The starting design was an 89-residue minibinder, modelled in complex with a periplasmic binding fold domain-containing protein from Pseudomonadota. All structures and binding effects described here came from computation, not measurement.

Target sequence: MIAVPVSAPQRQCAAASSSYLERHGRPRRPVELHDHVCIGWRPRPDSAPYRWEFVETGRDFNVAVDPAVTTNDMGVMVRMACAGAGVTFGMVQTFQSYFDRGELVPLLEDFCPPFQGSYLYYPKRQRQPLKLRALVDYVCRSKPY

Starting binder sequence: MSERERERRERLRRELEEIKREFYEAMFNSPNPRKVFEKFLKKANPLLNEALDDDDDDVVLKPPSPPPYFFALHVMNEFFRLVDFLILL

Folding the sequences together gives this model.
């Protein structure tokens, strides 16, 4: 079985603006998020907020933050964090341009190790079909890294 | 391009749009998005193989372990991008 990566390794992190952190301090461990203003995400108003996923010493765990505010719009979530309203959580890829501009600060990175992205799996054959070869070439040329 | 190939591309595009509508709605509305994503993979990978025109149906796109919710949404978008590429070949 052949495995070709479609996306690079991925990470999550928490994020907040420097102005928020000056007022409230920097959380050093995920459990400290209970002492912070958290901007949560939920798909629907009647759903539970998405639990924030962390890893410590090889063990997965979740923090059920008690969010002061929730949204179902990732753009709103990011803009609230940039405005200093609280700590949020998501994919590093979502925050990266804001990190680069200094609008957000990554937090709790040691608790968010990289995980593998998606892969295309197919059996090794003496002759691969033409469309499969084209797809593999497309995936290999358009890797994010 | 032949009429048969045009009809095939149109059918694949309709199936892709049906999967998009079904599973975006389900991912945002379900109390159990992990189960929704598992059902997505079971429906979407046959469409990928159909777009590859591969009789063996043995190509699979997936992460190696269950993804976090936000990455599951990303995988769905990756899936749609790859099928779009295949439809245009």
């Amino acid at each position: 079985m052949i495995a070709v990566p479609v996306s690079a390794p991925q990470r999550q992190c928490a994020a907040a603006s420097s102005s928020y952190l000056e007022r409230h301090g920097r959380p050093r461990r995920p459990v400290e998020l209970h002492d912070h203003v958290c901007i949560g995400w939920r798909p629907r108003p009647d759903s539970a907020p998405y639990r924030w996923e962390f890893v410590e010493t090889g063990r997965d765990f979740n923090v059920a933050v008690d969010p002061a505010v929730t949204t179902n719009d990732m753009g709103v979530m990011v803009r609230m964090a940039c405005a200093g309203a609280g700590v949020t959580f998501g994919m590093v890829q979502t925050f990266q341009s804001y990190f680069d501009r200094g609008e957000l600060v990554p937090l709790l990175e040691d608790f968010c190790p990289p995980f593998q992205g998606s892969y295309l799996y197919y059996p090794k054959r003496q002759r691969q079909p033409l469309k499969l070869r084209a797809l593999v070439d497309y995936v290999c040329r358009s890797k994010p890294y | 391009m032949s009429e048969r190939e045009r009809e095939r591309r149109e059918r694949l595009r309709r199936e892709l749009e049906e999967i998009k509508r079904e599973f975006y709605e389900a991912m945002f509305n379900s109390p159990n998005p992990r189960k929704v994503f598992e059902k997505f993979l079971k429906k979407a990978n046959p469409l990928l193989n159909e777009a590859l025109d591969d009789d063996d149906d043995d190509v699979v796109l997936k992460p190696p372990s269950p993804p976090p919710y936000f990455f599951a949404l990303h995988v769905m978008n990756e899936f749609f991008r790859l099928v779009d590429f295949l439809i245009l070949l």

The binder met the target mainly through a short strand and its third helix. On the strand, V60 and K62 formed backbone hydrogen bonds with target Y121 and Y119. Early in helix 3, Y69, F70 and F71 lay against a largely nonpolar surface that included target W41, Y50, M91 and F115. Further along, E78 hydrogen-bonded to target S7 and S118, while L82, F85 and L86 gathered around target L135. An acidic binder loop (D54, D56 and D58) formed salt bridges with target R125.

Each round tested a binder mutation against the reference, meaning the best design so far, beginning with the starting design.

## Round 1: L86N

In the computational screen, L86N was predicted to weaken binding. Near the end of helix 3, L86 had rested against target L135, whereas asparagine found no stable partner. The loss of this hydrophobic contact probably accounted for the decline, and the reference was kept.

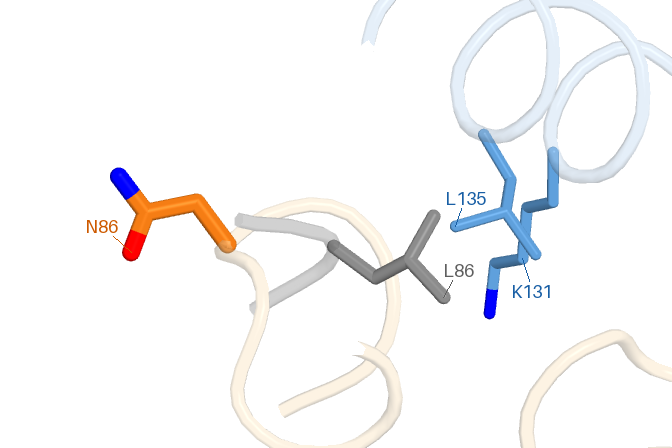
L86N beside target K131 and L135, with the old side chain in gray, the new one in orange and target residues in blue. The close-ups each come from a single predicted structure, whose polar contacts are dashed; the text counts only contacts that most of the models share.

## Round 2: K62M

With K62M, predicted binding held steady. Like lysine, methionine at this strand position lay against target Y121 and preserved the backbone hydrogen bond to target Y119. The positive charge therefore appeared dispensable, and the reference did not change.

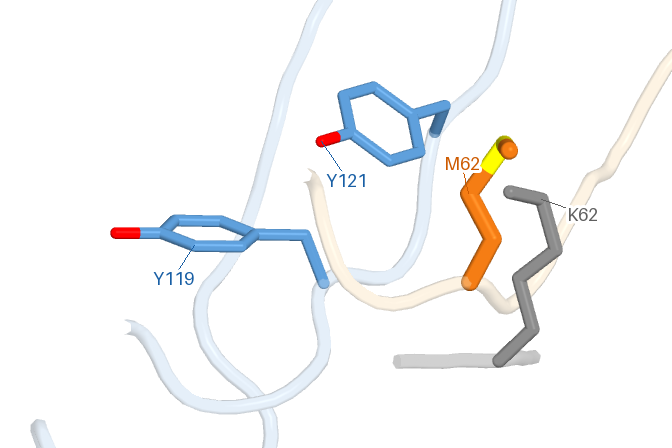
K62M with target Y119 and Y121.

## Round 3: F70L

In short, F70L likely gave better binding. Near the start of helix 3, leucine retained the phenylalanine's contacts with target W41, Y50, M74 and M91, giving up only target G90. A salt bridge also appeared between binder E25 and target R44. The smaller, still hydrophobic side chain may have fitted this pocket more comfortably, although the contacts alone did not establish why. The F70L design became the reference.

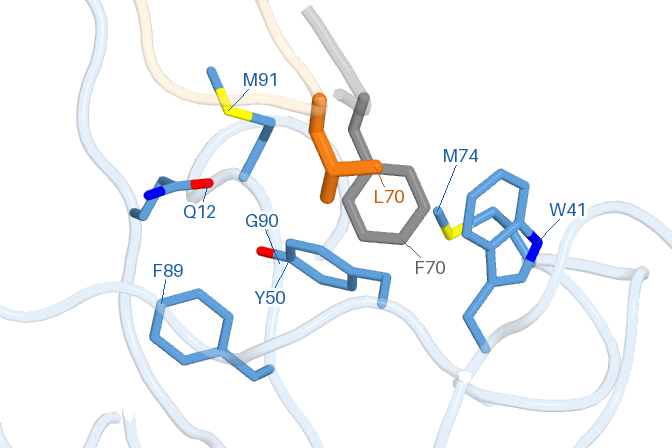
F70L among target W41, Y50, M74, G90 and M91.

## Round 4: F71Y

With F71Y, the binder was expected to grip the target less well. Tyrosine kept this helix 3 position's contacts with target Q10, M91, F115 and G117, and added hydrogen bonds to target S7 and S118. However, binder E78 lost its own bond to target S7, binder L61 left target V6, and binder P64 shifted from target Y119 toward F115 and G117. The hydroxyl may have competed with E78 and cost more to bury than its bonds repaid. F71 was retained.

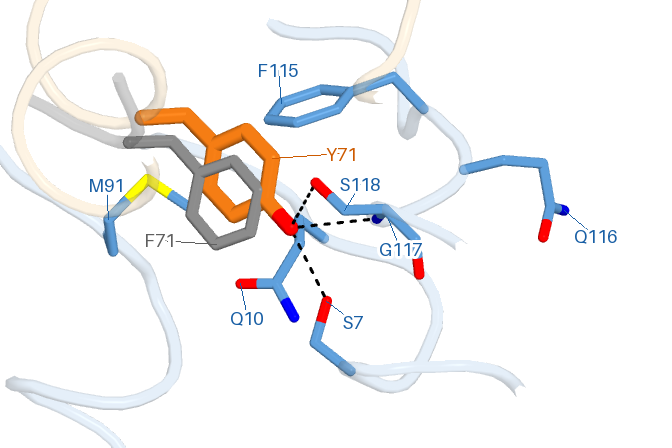
F71Y with target S7, Q10, M91, F115, G117 and S118.

## Round 5: L61F

For binding to the target, L61F was predicted to be strongly detrimental. The strand leucine had touched target V6, and phenylalanine reached target S118 and L120 as well. Despite some gains elsewhere, the flanking binder residues V59 and P64 lost contact with target L120 and Y119, respectively, and binder E25 lost its salt bridge. The bulky ring plausibly disturbed the seating of the strand, and the mutation was dropped.

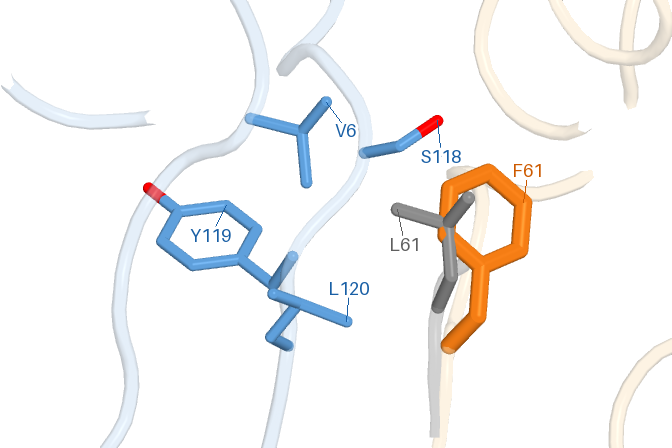
L61F beside target V6, S118, Y119 and L120.

## Round 6: H74R

Computed affinity for the target improved after H74R. Histidine at this helix 3 position had only grazed target S7. Arginine hydrogen-bonded to target Q10 and Q93 and lay against target Y145. Its length and its guanidinium group, a good donor to glutamine oxygens, probably let it engage partners that histidine could not reach. The design carrying F70L+H74R became the reference.

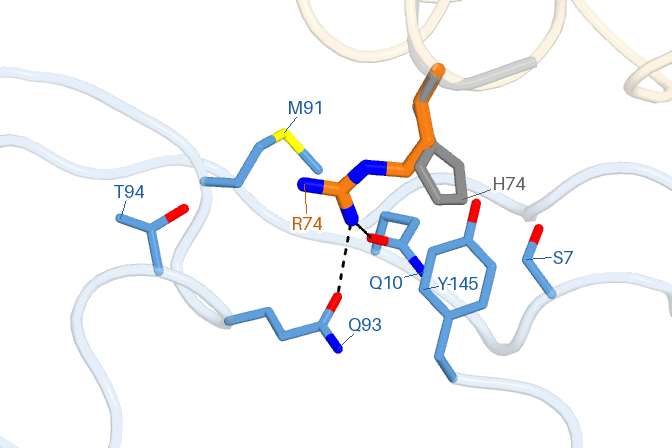
H74R with target S7, Q10, Q93 and Y145.

## Round 7: E25D

In the screen, E25D was predicted to leave binding unchanged. The shorter aspartate maintained the salt bridge from helix 1 to target R44, perhaps because the flexible arginine could make up the distance. The reference kept E25.

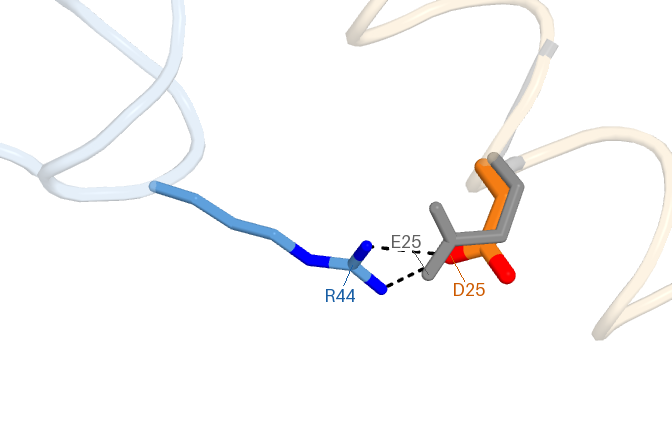
E25D opposite target R44.

## Round 8: R74F

With R74F, modelled binding weakened. Phenylalanine gave up the hydrogen bonds to target Q10 and Q93 and the contact with target Y145, and merely brushed target S7, as histidine had. The salt bridge between binder D56 and target R125 also disappeared. A ring seemed a poor substitute for a long hydrogen-bond donor here, and R74 stayed.

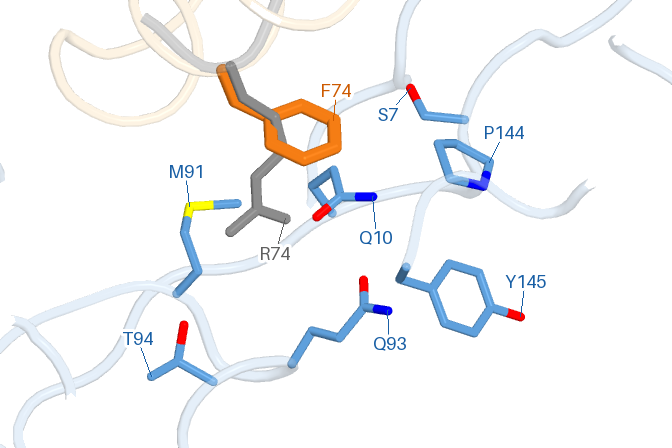
R74F near target S7, Q10, Q93 and Y145.

## Round 9: F28A

In brief, F28A was predicted to give worse binding. From helix 1, F28 had leaned on P43 and R44 in a target loop, whereas alanine reached only P43. A new contact between binder Y69 and target W41 apparently did not make up for the surface the ring had covered. The mutation was not carried forward.

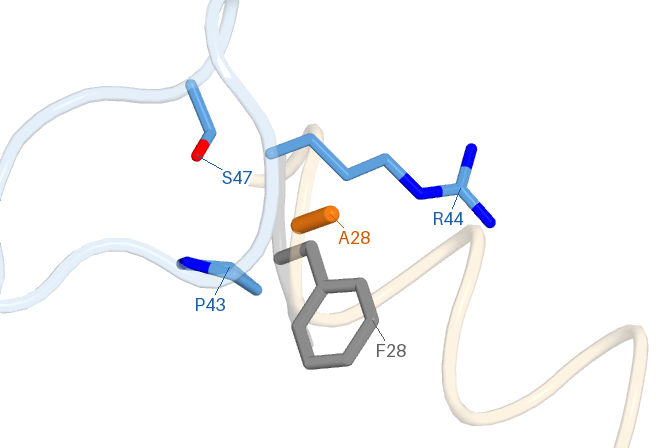
F28A beside target P43, R44 and S47.

## Round 10: E25F

With E25F, the binder was expected to grip the target about as well as before. The salt bridge from helix 1 to target R44 was lost, and phenylalanine made no lasting contact in its place. This suggested that the ion pair contributed little, as is common where water competes for charged groups. The reference was unchanged.

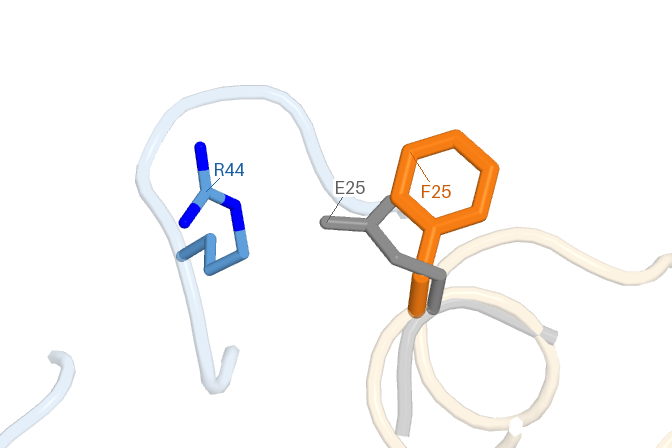
E25F with target R44.

## Round 11: L70T

For modelled binding, L70T was highly detrimental. Leucine had nestled among target W41, Y50, M74 and M91, but threonine made only glancing contact with target Q12 and M91. Binder E25 and F28 also lost hold of target R44. Threonine was probably too short and polar to fill the pocket, and its β-branching is unfavorable in a helix. L70 was retained.

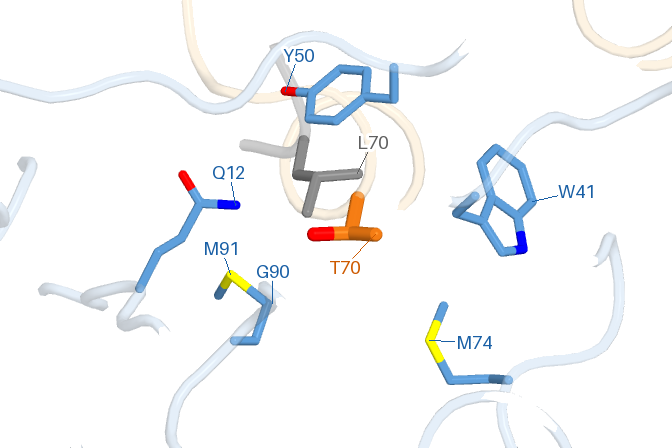
L70T among target Q12, W41, Y50, M74 and M91.

## Round 12: E78D

Predicted affinity was sharply reduced after E78D. In the middle of helix 3, glutamate had hydrogen-bonded to target S118 and touched target V6 and Y145. Aspartate kept the S118 and V6 interactions and added a bond to target S7, but lost Y145. Among other shifts, binder L70 separated from target W41 and M74, and binder P68 from target Q12. The helix may have moved to bring the shorter acid to its partners, at the expense of the hydrophobic pocket. E78 stayed.

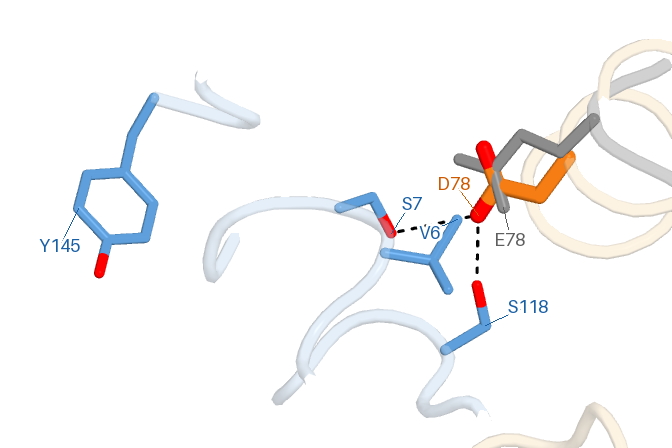
E78D with target V6, S7, S118 and Y145.

## Round 13: F71T

In the computational screen, F71T was predicted to weaken binding severely. The ring had sat against target Q10, M91, F115 and G117, whereas threonine scarcely reached target Q10, M91 and Q116. Neighbors on helix 3 suffered too: L70 lost target M74, L73 lost target W41, and R74 lost its bond to target Q93. Although contacts formed elsewhere, the result suggested that F71 anchored this end of the helix. The reference was kept.

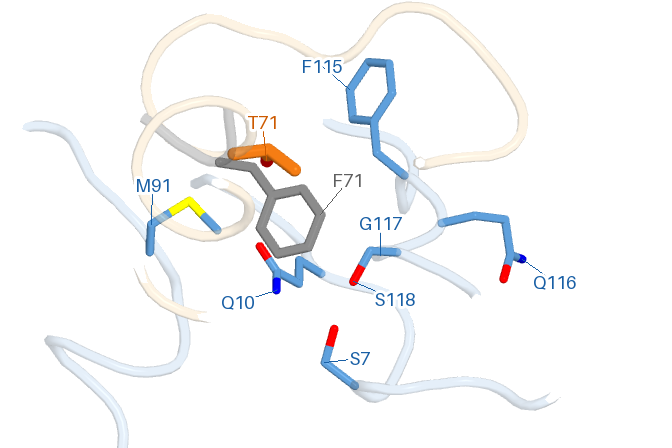
F71T near target Q10, M91, F115, Q116 and G117.

## Round 14: L70N

With L70N, computed binding weakened. Asparagine remained against target Y50 but left target W41, M74 and M91, hydrogen-bonding instead to target Q12, E53 and the backbone of R51. Helix 1 also changed partners, with binder F28 moving from target P43 and R44 to A48. The new polar bonds may explain why the penalty was smaller than for threonine, but they apparently could not replace hydrophobic burial. L70 was again retained.

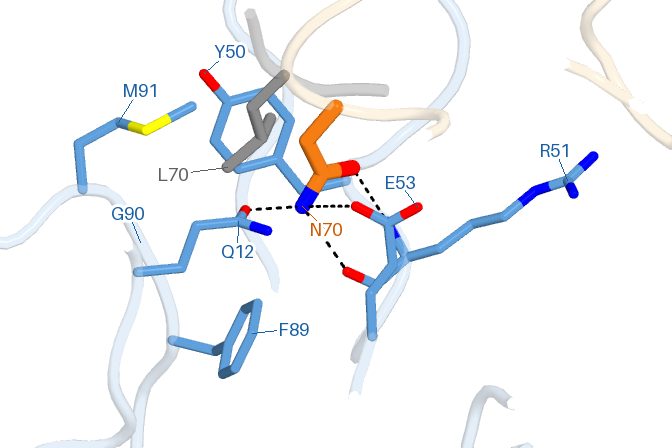
L70N with target Q12, Y50, R51, E53 and M91.

## Round 15: V60A

In short, V60A brought no predicted change in binding. This strand residue held target Y121 through a backbone hydrogen bond, which alanine also made. New contacts from binder L52 to target L135 and from binder D53 to target K131 gave no evident net benefit. The reference kept V60.

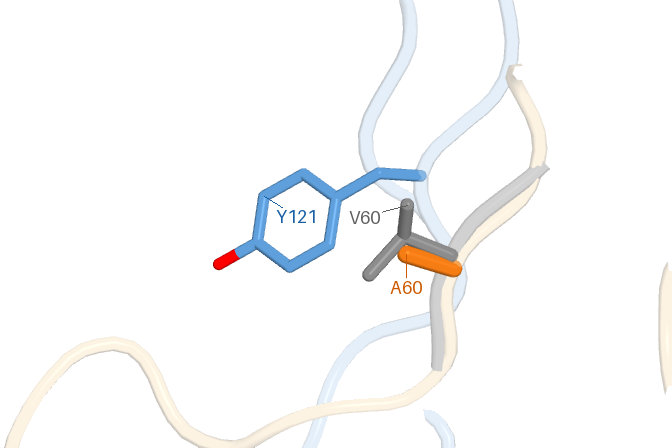
V60A beside target Y121.

## Round 16: K62A

With K62A, the modelled binder gripped the target about the same. Alanine preserved the strand's backbone bond to target Y119 but no longer reached target Y121, against which binder V60 now rested. Together with K62M, this suggested that the backbone mattered more than the side chain here. The mutation was not adopted.

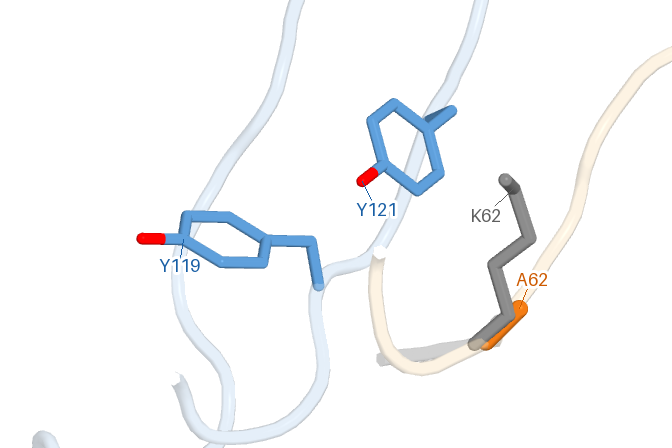
K62A with target Y119 and Y121.

## Round 17: F85I

For binding to the target, F85I was predicted to be neutral. Late in helix 3, phenylalanine had spanned target A134, L135 and Y138, while isoleucine touched only Y138. Either the lost contacts were worth little or they were offset, possibly by a new salt bridge between binder D53 and target K131. F85 remained in the reference.

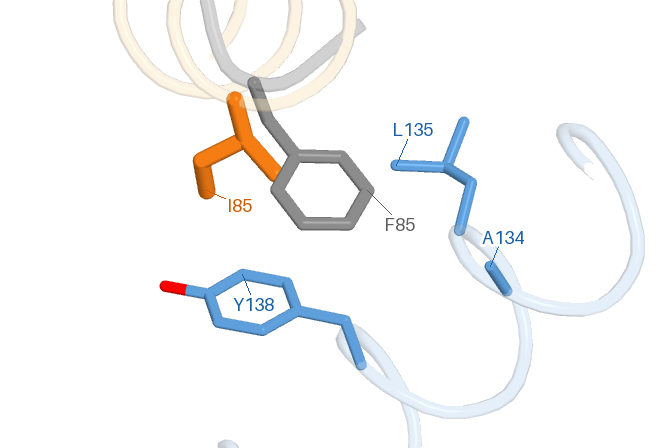
F85I against target A134, L135 and Y138.

## Round 18: L82V

Expected affinity was unchanged after L82V. Leucine at this helix 3 position had contacted target L135, Y138 and V139, and valine kept only L135. A smaller nonpolar residue seemed sufficient, perhaps because binder F85 and L86 covered the same target helix. The reference kept L82.

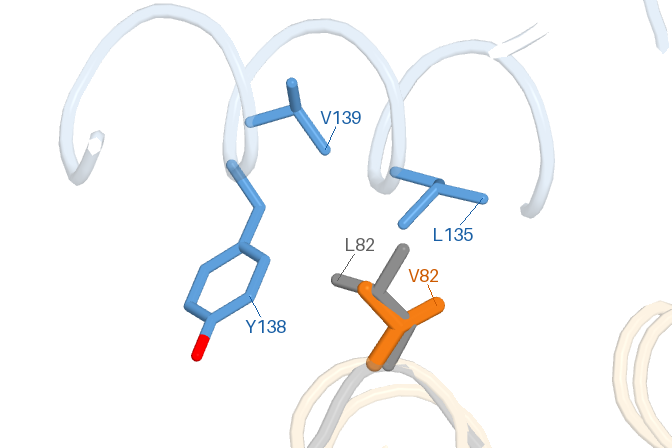
L82V with target L135, Y138 and V139.

## The final design

The best design overall carried F70L+H74R. It was predicted to bind far better than the starting design, and its interface was modelled with confidence.

Final binder sequence: MSERERERRERLRRELEEIKREFYEAMFNSPNPRKVFEKFLKKANPLLNEALDDDDDDVVLKPPSPPPYLFALRVMNEFFRLVDFLILL

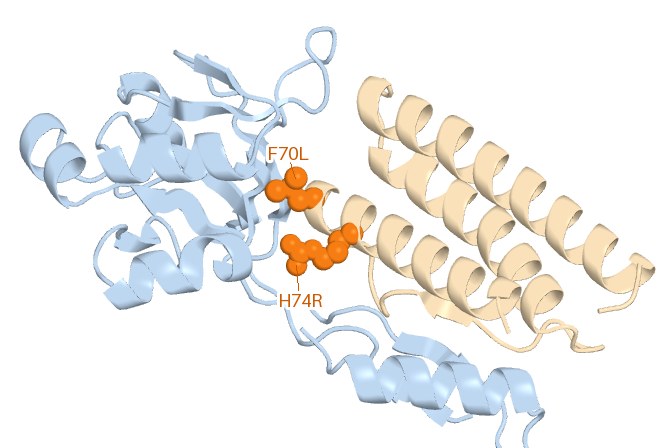
The final complex, with the target in pale blue, the binder in pale orange and the mutated side chains L70 and R74 as orange spheres.

## What the target wants from a binder

The predictions favored an interface carried by helix 3, particularly binder positions 70, 71, 74 and 78. At 70, leucine suited the pocket formed by target W41, Y50, M74 and M91 better than phenylalanine or small polar residues. At 71, phenylalanine was preferred against target M91 and F115, over both tyrosine and threonine. Position 74 favored arginine, a long donor able to reach target Q10 and Q93, and position 78 favored the full length of glutamate near target S118.

Support came from an aromatic ring at binder position 28, leucine at 86 against target L135, and a strand paired with target Y119 and Y121, with leucine at binder position 61. Binder positions 25, 60, 62, 82 and 85 tolerated the individual substitutions tried.

The predictions argued against an aromatic ring at binder position 61 or 74, shortened side chains at 28, 71 or 78, and small polar residues at 70 or 86. They also cautioned against pursuing hydrogen bonds for their own sake: F71Y, E78D and L70N all added bonds while displacing existing contacts, and all lowered predicted binding.